# Substitutions in a nanobody against ribonuclease VapC

The target is the bacterial ribonuclease VapC.

Target sequence: MPPGKLLPDTCAWIDFLRGRQTPLAVVLEQSLLSSEVMTCGVVLLELLQGIKSPREEELVQNALQALPHLEMSRDLWIKTGKLSSRLRSKGHILPLSDIIIAVLALEHNCAVLTVDRHFEVVPGLKAIKGSL

Starting nanobody, numbered sequentially along the chain: DVQLQESGGGLVQAGGSLRLSCAASGSFTFNILAGWWRQAPGKEREFVARITPLGITKLADSVKGRFTISIDSAENTLALQMNRLKPEDTAVYYCFAKGPRLYWGQGTQVTVSS

A model of the two together, with the target as the first chain:
Amino acid sequence: MPPGKLLPDTCAWIDFLRGRQTPLAVVLEQSLLSSEVMTCGVVLLELLQGIKSPREEELVQNALQALPHLEMSRDLWIKTGKLSSRLRSKGHILPLSDIIIAVLALEHNCAVLTVDRHFEVVPGLKAIKGSL
Amino acid sequence: DVQLQESGGGLVQAGGSLRLSCAASGSFTFNILAGWWRQAPGKEREFVARITPLGITKLADSVKGRFTISIDSAENTLALQMNRLKPEDTAVYYCFAKGPRLYWGQGTQVTVSS
């Protein structure tokens, strides 16, 4: 059962947008109909940089602009740096994009929709992999 | 707040066609997830069709090959083309669209006579 707020990662959006029949796409579509689905800058950036068609770029941009957007702040950047340092000290090296997504999800009480196991080591973070 | 308004319903003989349209108030556009559900008398609402931002469609098995869902970007409307209508297609048809929240229309009656 999906939680009340969902922050899908870039792969979940790609699967949904391209019509792929993956568990991530299924959960994302269901959540769009039943839950609050959030966006963030890293996901928007990664989606747009992978699109070459100006028409598709506009469609994707307009779709995500209609959803709530989670913004970084100076305080959240500081939290991100501290979280990254803490995880590194325990042997967990995560991409910056994953740490940013994790901090936004923690701050806003979102579950992250992803197959990326990096999120499993983040304390207090709920990650959903899209089981059928 | 966004309001969705259906049009194009009515009475049609079996085998005939209808085209439903759904218009949105204000600057709202059908960009995320939009579609149609229907409800026949005494039955639960049933999924009919939906379309995604890049035009990927899904239709209920009961209407595949007969119904087509589309977005008219120039008119900013969501459409449902219904061909080879059957009496069992008789229902109130509701459009829905996802924006900041999920919006539903008031419904339009489609009646298919034998």

All structures and binding effects described here are predicted by computation, not measured in a laboratory.

## Variant 1: P53V, I56A

These CDR2 substitutions are predicted to boost binding over the starting design. Binder Pro53 lies against target Phe16, Leu17 and Ala63, whereas Val53 meets Leu59 and Ala63. Shortening Ile56 to alanine moves its contact from target Gly19 to Arg18. Binder Thr52 gains a hydrogen bond to the target's Leu17 backbone, so the loop may sit better, although CDR1 loses some packing. This variant becomes the reference.

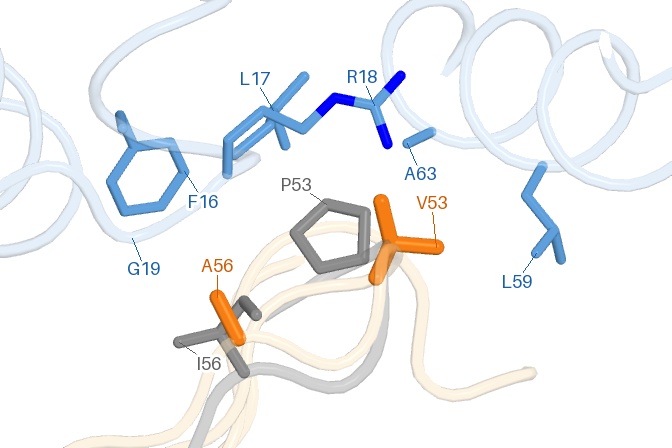
P53V and I56A near target Phe16, Leu17, Arg18, Gly19, Leu59 and Ala63, with old side chains gray, new ones orange and target residues blue. Throughout, dashed lines are the polar contacts of just the one model drawn; only those that persist from model to model count as bonds in the text.

## Variant 2: G99Q

This CDR3 substitution is far inferior by the score. Binder Gly99 only grazes target Ala66 and Leu67, and glutamine grazes Ala66 alone, while neighboring Pro100 gains contact with Leu67. These small shifts do not explain the drop, and the reference stands.

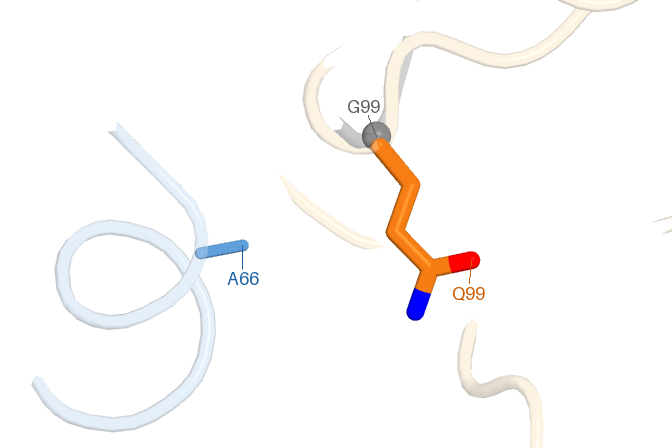
G99Q beside target Ala66.

## Variant 3: K58R, F96L, G99Q, P100S

Together, these substitutions are predicted to boost binding. In CDR2, Lys58 has no stable contact, but Arg58 forms a salt bridge with target Glu29. In CDR3, Leu96 keeps phenylalanine's contact with target Leu33, which framework Trp37 now reaches too. Gln99 remains peripheral, and Ser100 touches target Ala66 more lightly than proline.

G99Q is costly alone yet tolerated here, perhaps because replacing the adjacent proline relaxes the loop. No single substitution can take the credit, and all four enter the reference.

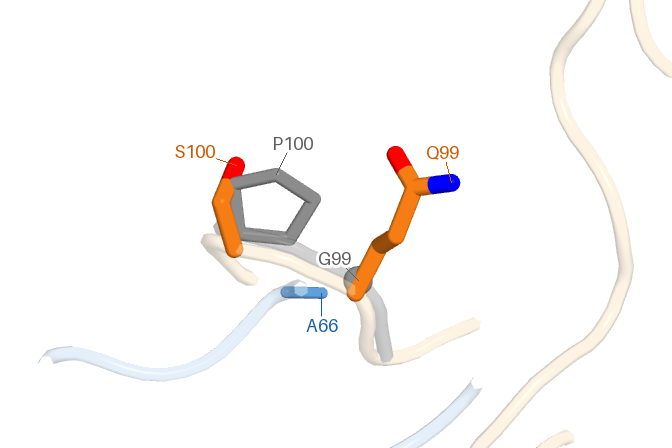
G99Q and P100S beside target Ala66.

## Variant 4: T52Y, V53A

By the score, this CDR2 pair is far inferior to the reference. Binder Tyr52 hydrogen-bonds to target Gln21 and Glu29 but gives up threonine's packing and backbone hydrogen bond at Leu17. Ala53 only brushes target Leu59 and Ala63, where valine sits firmly. New polar contacts apparently cannot make up for a looser fit against this nonpolar patch.

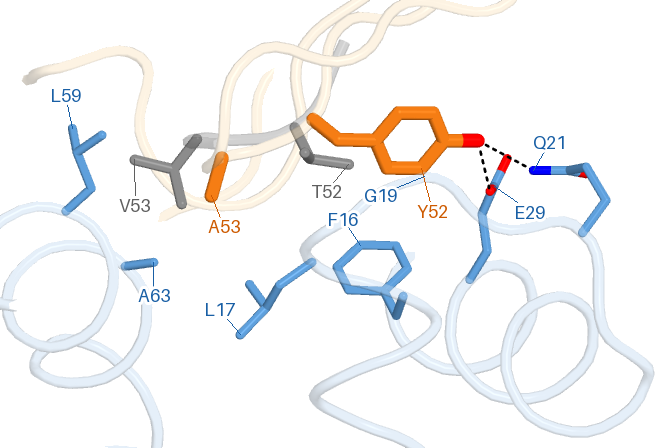
T52Y and V53A among target Phe16, Leu17, Gly19, Gln21, Glu29, Leu59 and Ala63.

## Variant 5: N31T, A56E

Predicted binding is about unchanged. In CDR1, Thr31 loses asparagine's contact with target Ala63, while binder Phe30 gains Glu58, Leu59 and Asn62. Binder Glu56 touches target Gly19 as well as Arg18, but forms no salt bridge despite the arginine's opposite charge. Gains and losses may cancel, and neither substitution is kept.

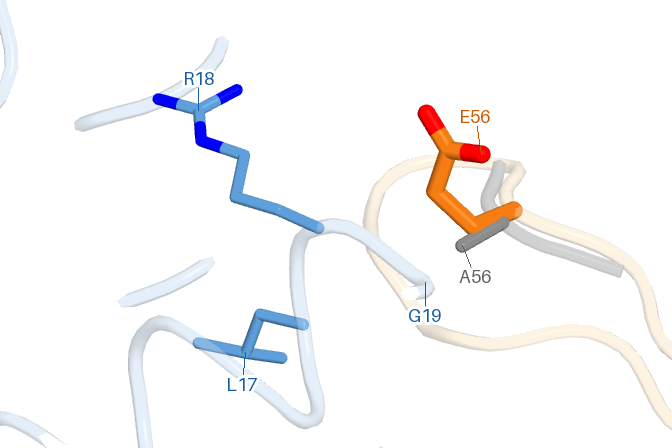
A56E near target Leu17, Arg18 and Gly19.

## Variant 6: I32T, R50N

The pair is predicted to diminish binding. Ile32 in CDR1 rests on target Leu32, Ala63 and Leu67. The smaller, more polar threonine loses Leu67, though it reaches Trp13 and hydrogen-bonds to the Ala63 backbone. In CDR2, Asn50 replaces arginine's salt bridge to target Glu29 with a hydrogen bond. Either change could be responsible, and the reference stays.

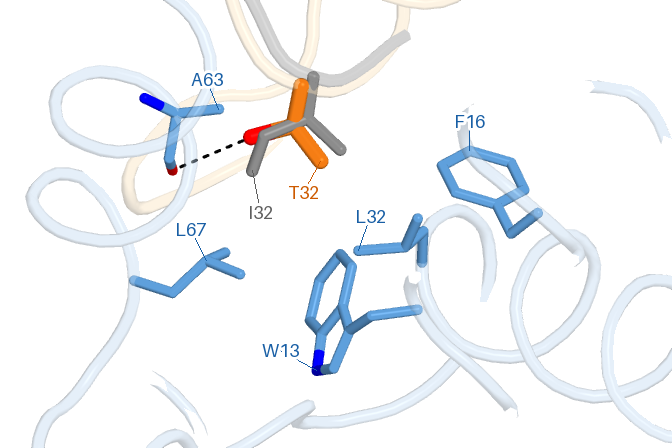
I32T among target Trp13, Phe16, Leu32, Ala63 and Leu67.

## Variant 7: V53W, K98H

This variant is far inferior by the score. It yields no reliable bound structure, so its contacts are unknown. In the reference, binder Val53 fits against target Leu59 and Ala63, where tryptophan may be too bulky. Binder Lys98 hydrogen-bonds to the target's Leu32 backbone, which the shorter histidine might not reach.

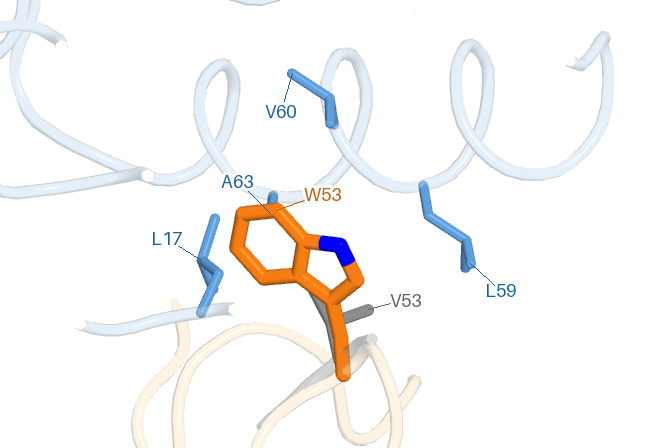
V53W near target Leu17, Leu59, Val60 and Ala63.

## Variant 8: I32S, L54G, A56Q, S100Q

A large loss of binding is predicted, and again the nanobody cannot be placed with confidence. The variant removes two hydrophobic side chains: Ile32, which contacts target Leu32, Ala63 and Leu67, and Leu54, which contacts Leu17, Arg18, Glu56 and Val60. That seems a likelier cause than the glutamines at the more lightly engaged positions 56 and 100.

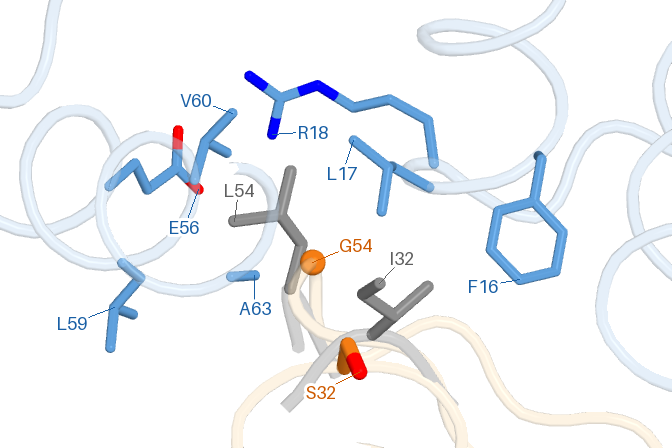
L54G and I32S, laid onto the reference pose, near target Phe16, Leu17, Arg18, Glu56, Leu59, Val60 and Ala63.

## Variant 9: N31W, V53I, A56S, R58T

The score rates this combination inferior. Binder Ile53 keeps valine's partners, and Ser56 adds a hydrogen bond to the target's Gly19 backbone. However, Trp31 only skims target Ala63, and Thr58 loses the salt bridge to Glu29. Losing that charge pair is a plausible cause, though it is not tested alone.

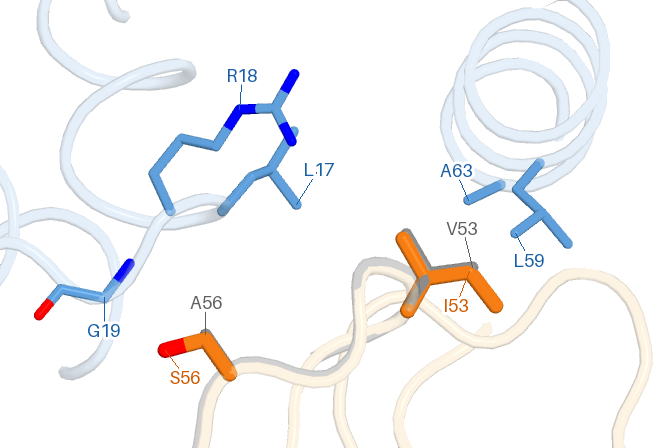
V53I and A56S near target Leu17, Arg18, Gly19, Leu59 and Ala63.

## Variant 10: R50Y, L54I

These CDR2 substitutions are predicted to diminish binding. Binder Tyr50 trades the salt bridge with target Glu29 for a hydrogen bond and adds contact with Phe16. Ile54 retains target Leu17, Arg18 and Glu56 but misses Val60, perhaps because isoleucine branches closer to the backbone than leucine. Neither is carried forward.

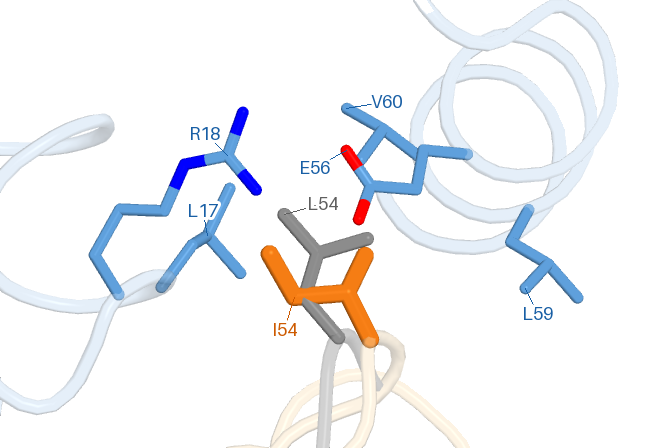
L54I among target Leu17, Arg18, Glu56, Leu59 and Val60.

## Variant 11: N31V

This single CDR1 substitution is superior by the score and joins the reference. Binder Val31 touches target Ala63 more lightly than asparagine, but neighboring Phe30 now lies against Glu58, Leu59 and Asn62. The benefit may be indirect, through the loop's position. Variant 5 gains the same Phe30 contacts without improving, so they may not be the whole explanation.

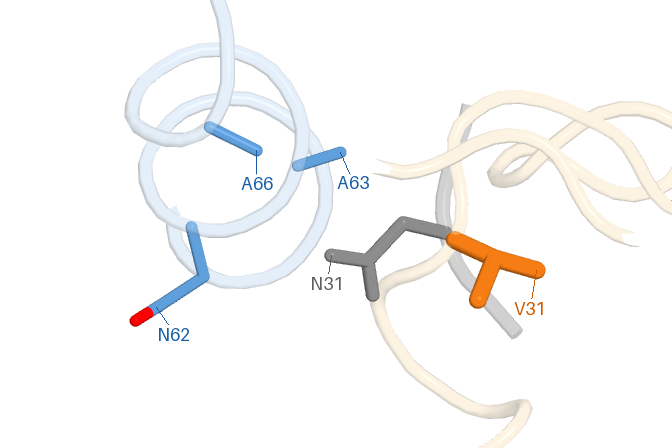
N31V near target Asn62, Ala63 and Ala66.

## Variant 12: L54Y

Tyrosine here is predicted to diminish binding. It keeps all of binder Leu54's partners, target Leu17, Arg18, Glu56, Leu59 and Val60, and adds a hydrogen bond to the Glu56 backbone. Yet binder Thr52 stops packing against Leu17, and Ala56 loses Arg18. The larger ring probably displaces its neighbors in CDR2, and leucine stays.

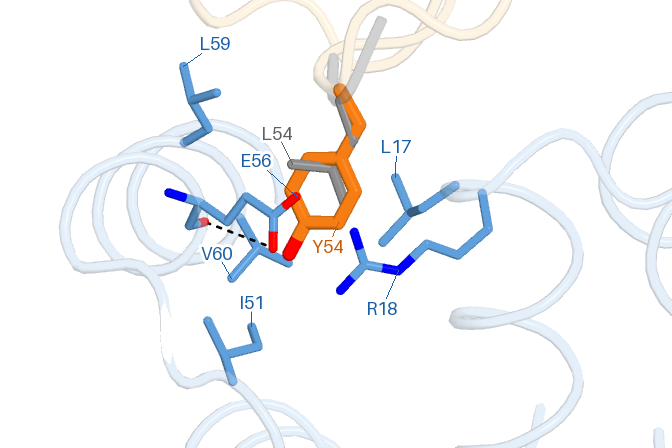
L54Y among target Leu17, Arg18, Ile51, Glu56, Leu59 and Val60.

## Variant 13: R50N

The variant is about level by the score, so the reference keeps arginine. Binder Asn50 hydrogen-bonds to target Glu29 in place of the salt bridge, and Leu96 loses contact with target Leu33. The bridge seems dispensable, possibly because binder Arg58 also pairs with Glu29. This points to I32T as the likelier liability in variant 6.

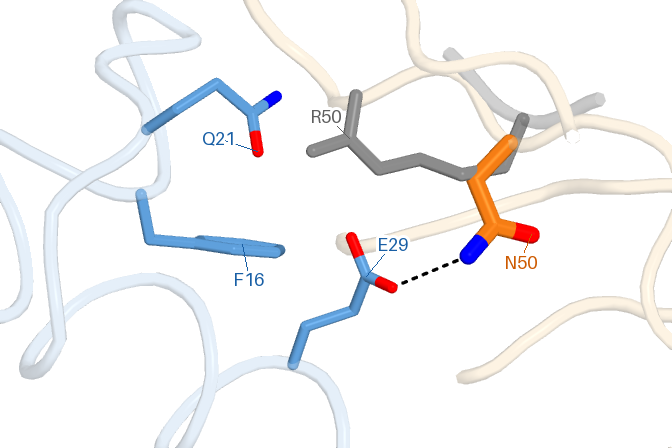
R50N near target Phe16, Gln21 and Glu29.

## Variant 14: K98E, Q99L

Diminished binding is predicted for this CDR3 pair. Binder Glu98 still lies against target Leu32 but loses lysine's hydrogen bond to its backbone, as a carboxylate cannot donate one to a carbonyl. Leu99, like glutamine, hardly touches the target. The lost bond or reversed charge is the more likely cause.

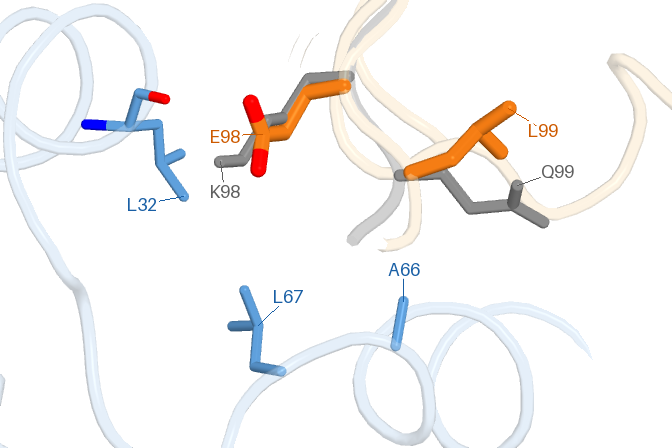
K98E and Q99L near target Leu32, Ala66 and Leu67.

## Variant 15: I32G, L33I, V53F, S100Y

By the score, this set is far inferior. Binder Ile33 and Phe53 both touch more target residues than their predecessors, and Tyr100 reaches target Pro68. But Gly32 loses all of isoleucine's packing against target Phe16, Leu32, Ala63 and Leu67, and binder Phe30 loses its contacts too. Extra contacts elsewhere apparently cannot replace a well-seated CDR1.

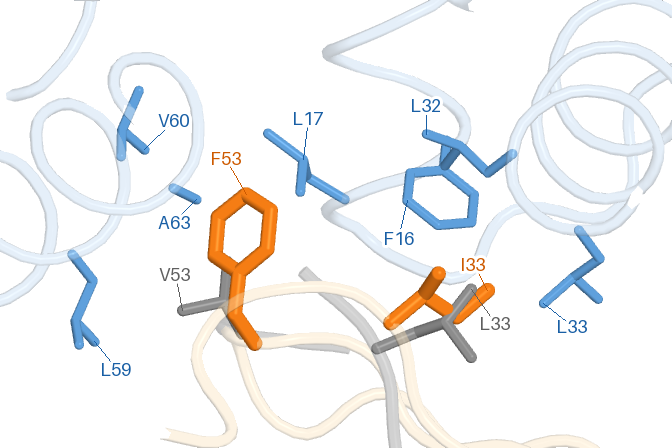
L33I and V53F among target Phe16, Leu17, Leu32, Leu33, Leu59, Val60 and Ala63.

## Variant 16: L102A

This CDR3 substitution leaves predicted binding essentially unchanged and is not adopted. Binder Leu102 rests on target Leu33, which alanine scarcely reaches. The contact may be redundant, since the binder's Leu33, Trp37 and Leu96 also cover that residue in the reference.

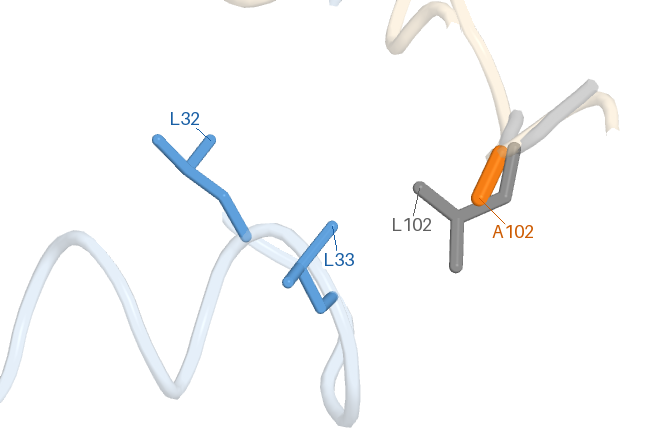
L102A near target Leu32 and Leu33.

## Variant 17: R58Q, K98Y, Q99I, L102Y

These substitutions are predicted to diminish binding sharply. Binder Tyr98 adds contact with target Leu67 and Tyr102 with target Leu32, while Ile99 stays peripheral. However, Gln58 loses the salt bridge to Glu29, and Tyr98 loses the backbone hydrogen bond. Binder Ile32 also slips off target Leu32, suggesting that the rings crowd it out.

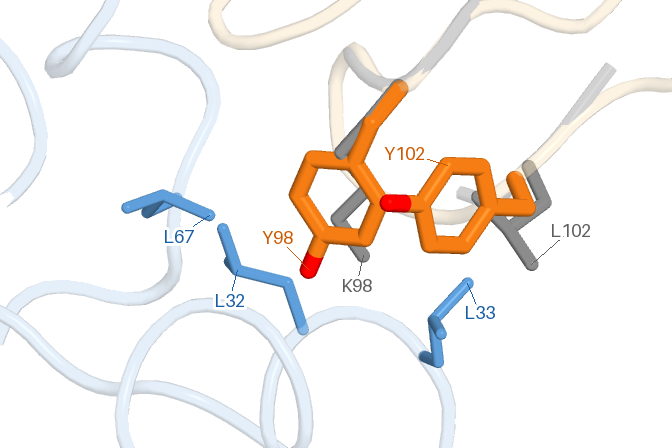
K98Y and L102Y near target Leu32, Leu33 and Leu67.

## What the predictions favor

The best design is variant 11, which carries N31V, P53V, I56A, K58R, F96L, G99Q and P100S. It is far superior to the starting design by the score, and its interface is modelled with confidence.

Final sequence: DVQLQESGGGLVQAGGSLRLSCAASGSFTFVILAGWWRQAPGKEREFVARITVLGATRLADSVKGRFTISIDSAENTLALQMNRLKPEDTAVYYCLAKQSRLYWGQGTQVTVSS

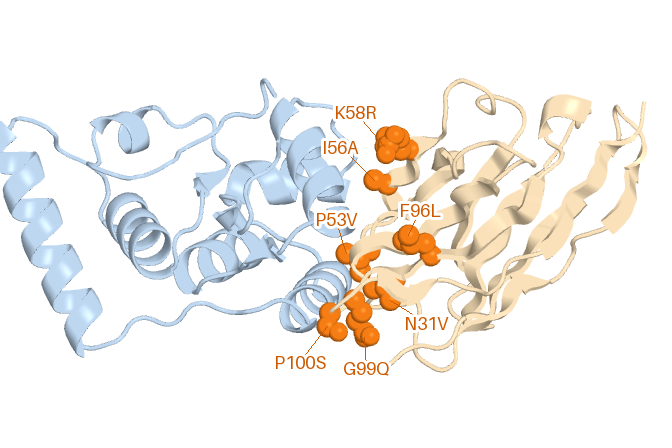
The final complex, with the target pale blue, the binder pale orange and side chains that differ from the start as orange spheres.

The predictions favor closely fitting aliphatic side chains against VapC's largely nonpolar helical surface. Binder Ile32 covers target Phe16, Leu32, Ala63 and Leu67, Val53 meets Leu59 and Ala63, and Leu54 extends from Leu17 to Val60. Valine is favored at binder position 31, with Phe30 resting against target Leu59 and its neighbors. The binder's Leu33, Trp37 and Leu96 surround target Leu33, while position 102 tolerates alanine.

The favored polar contacts run from binder Thr52 to the target's Leu17 backbone, from Lys98 to its Leu32 backbone, and from Arg58 to Glu29. With Arg58 present, position 50 accepts arginine or asparagine.

The predictions disfavor variants that shrink binder position 32, put aromatic rings at 52 to 54, or give up Arg58 or Lys98, though most of this evidence comes from combined substitutions. They also argue against Gln99 without its accompanying changes, and against adding contacts at the expense of neighbors that already fit.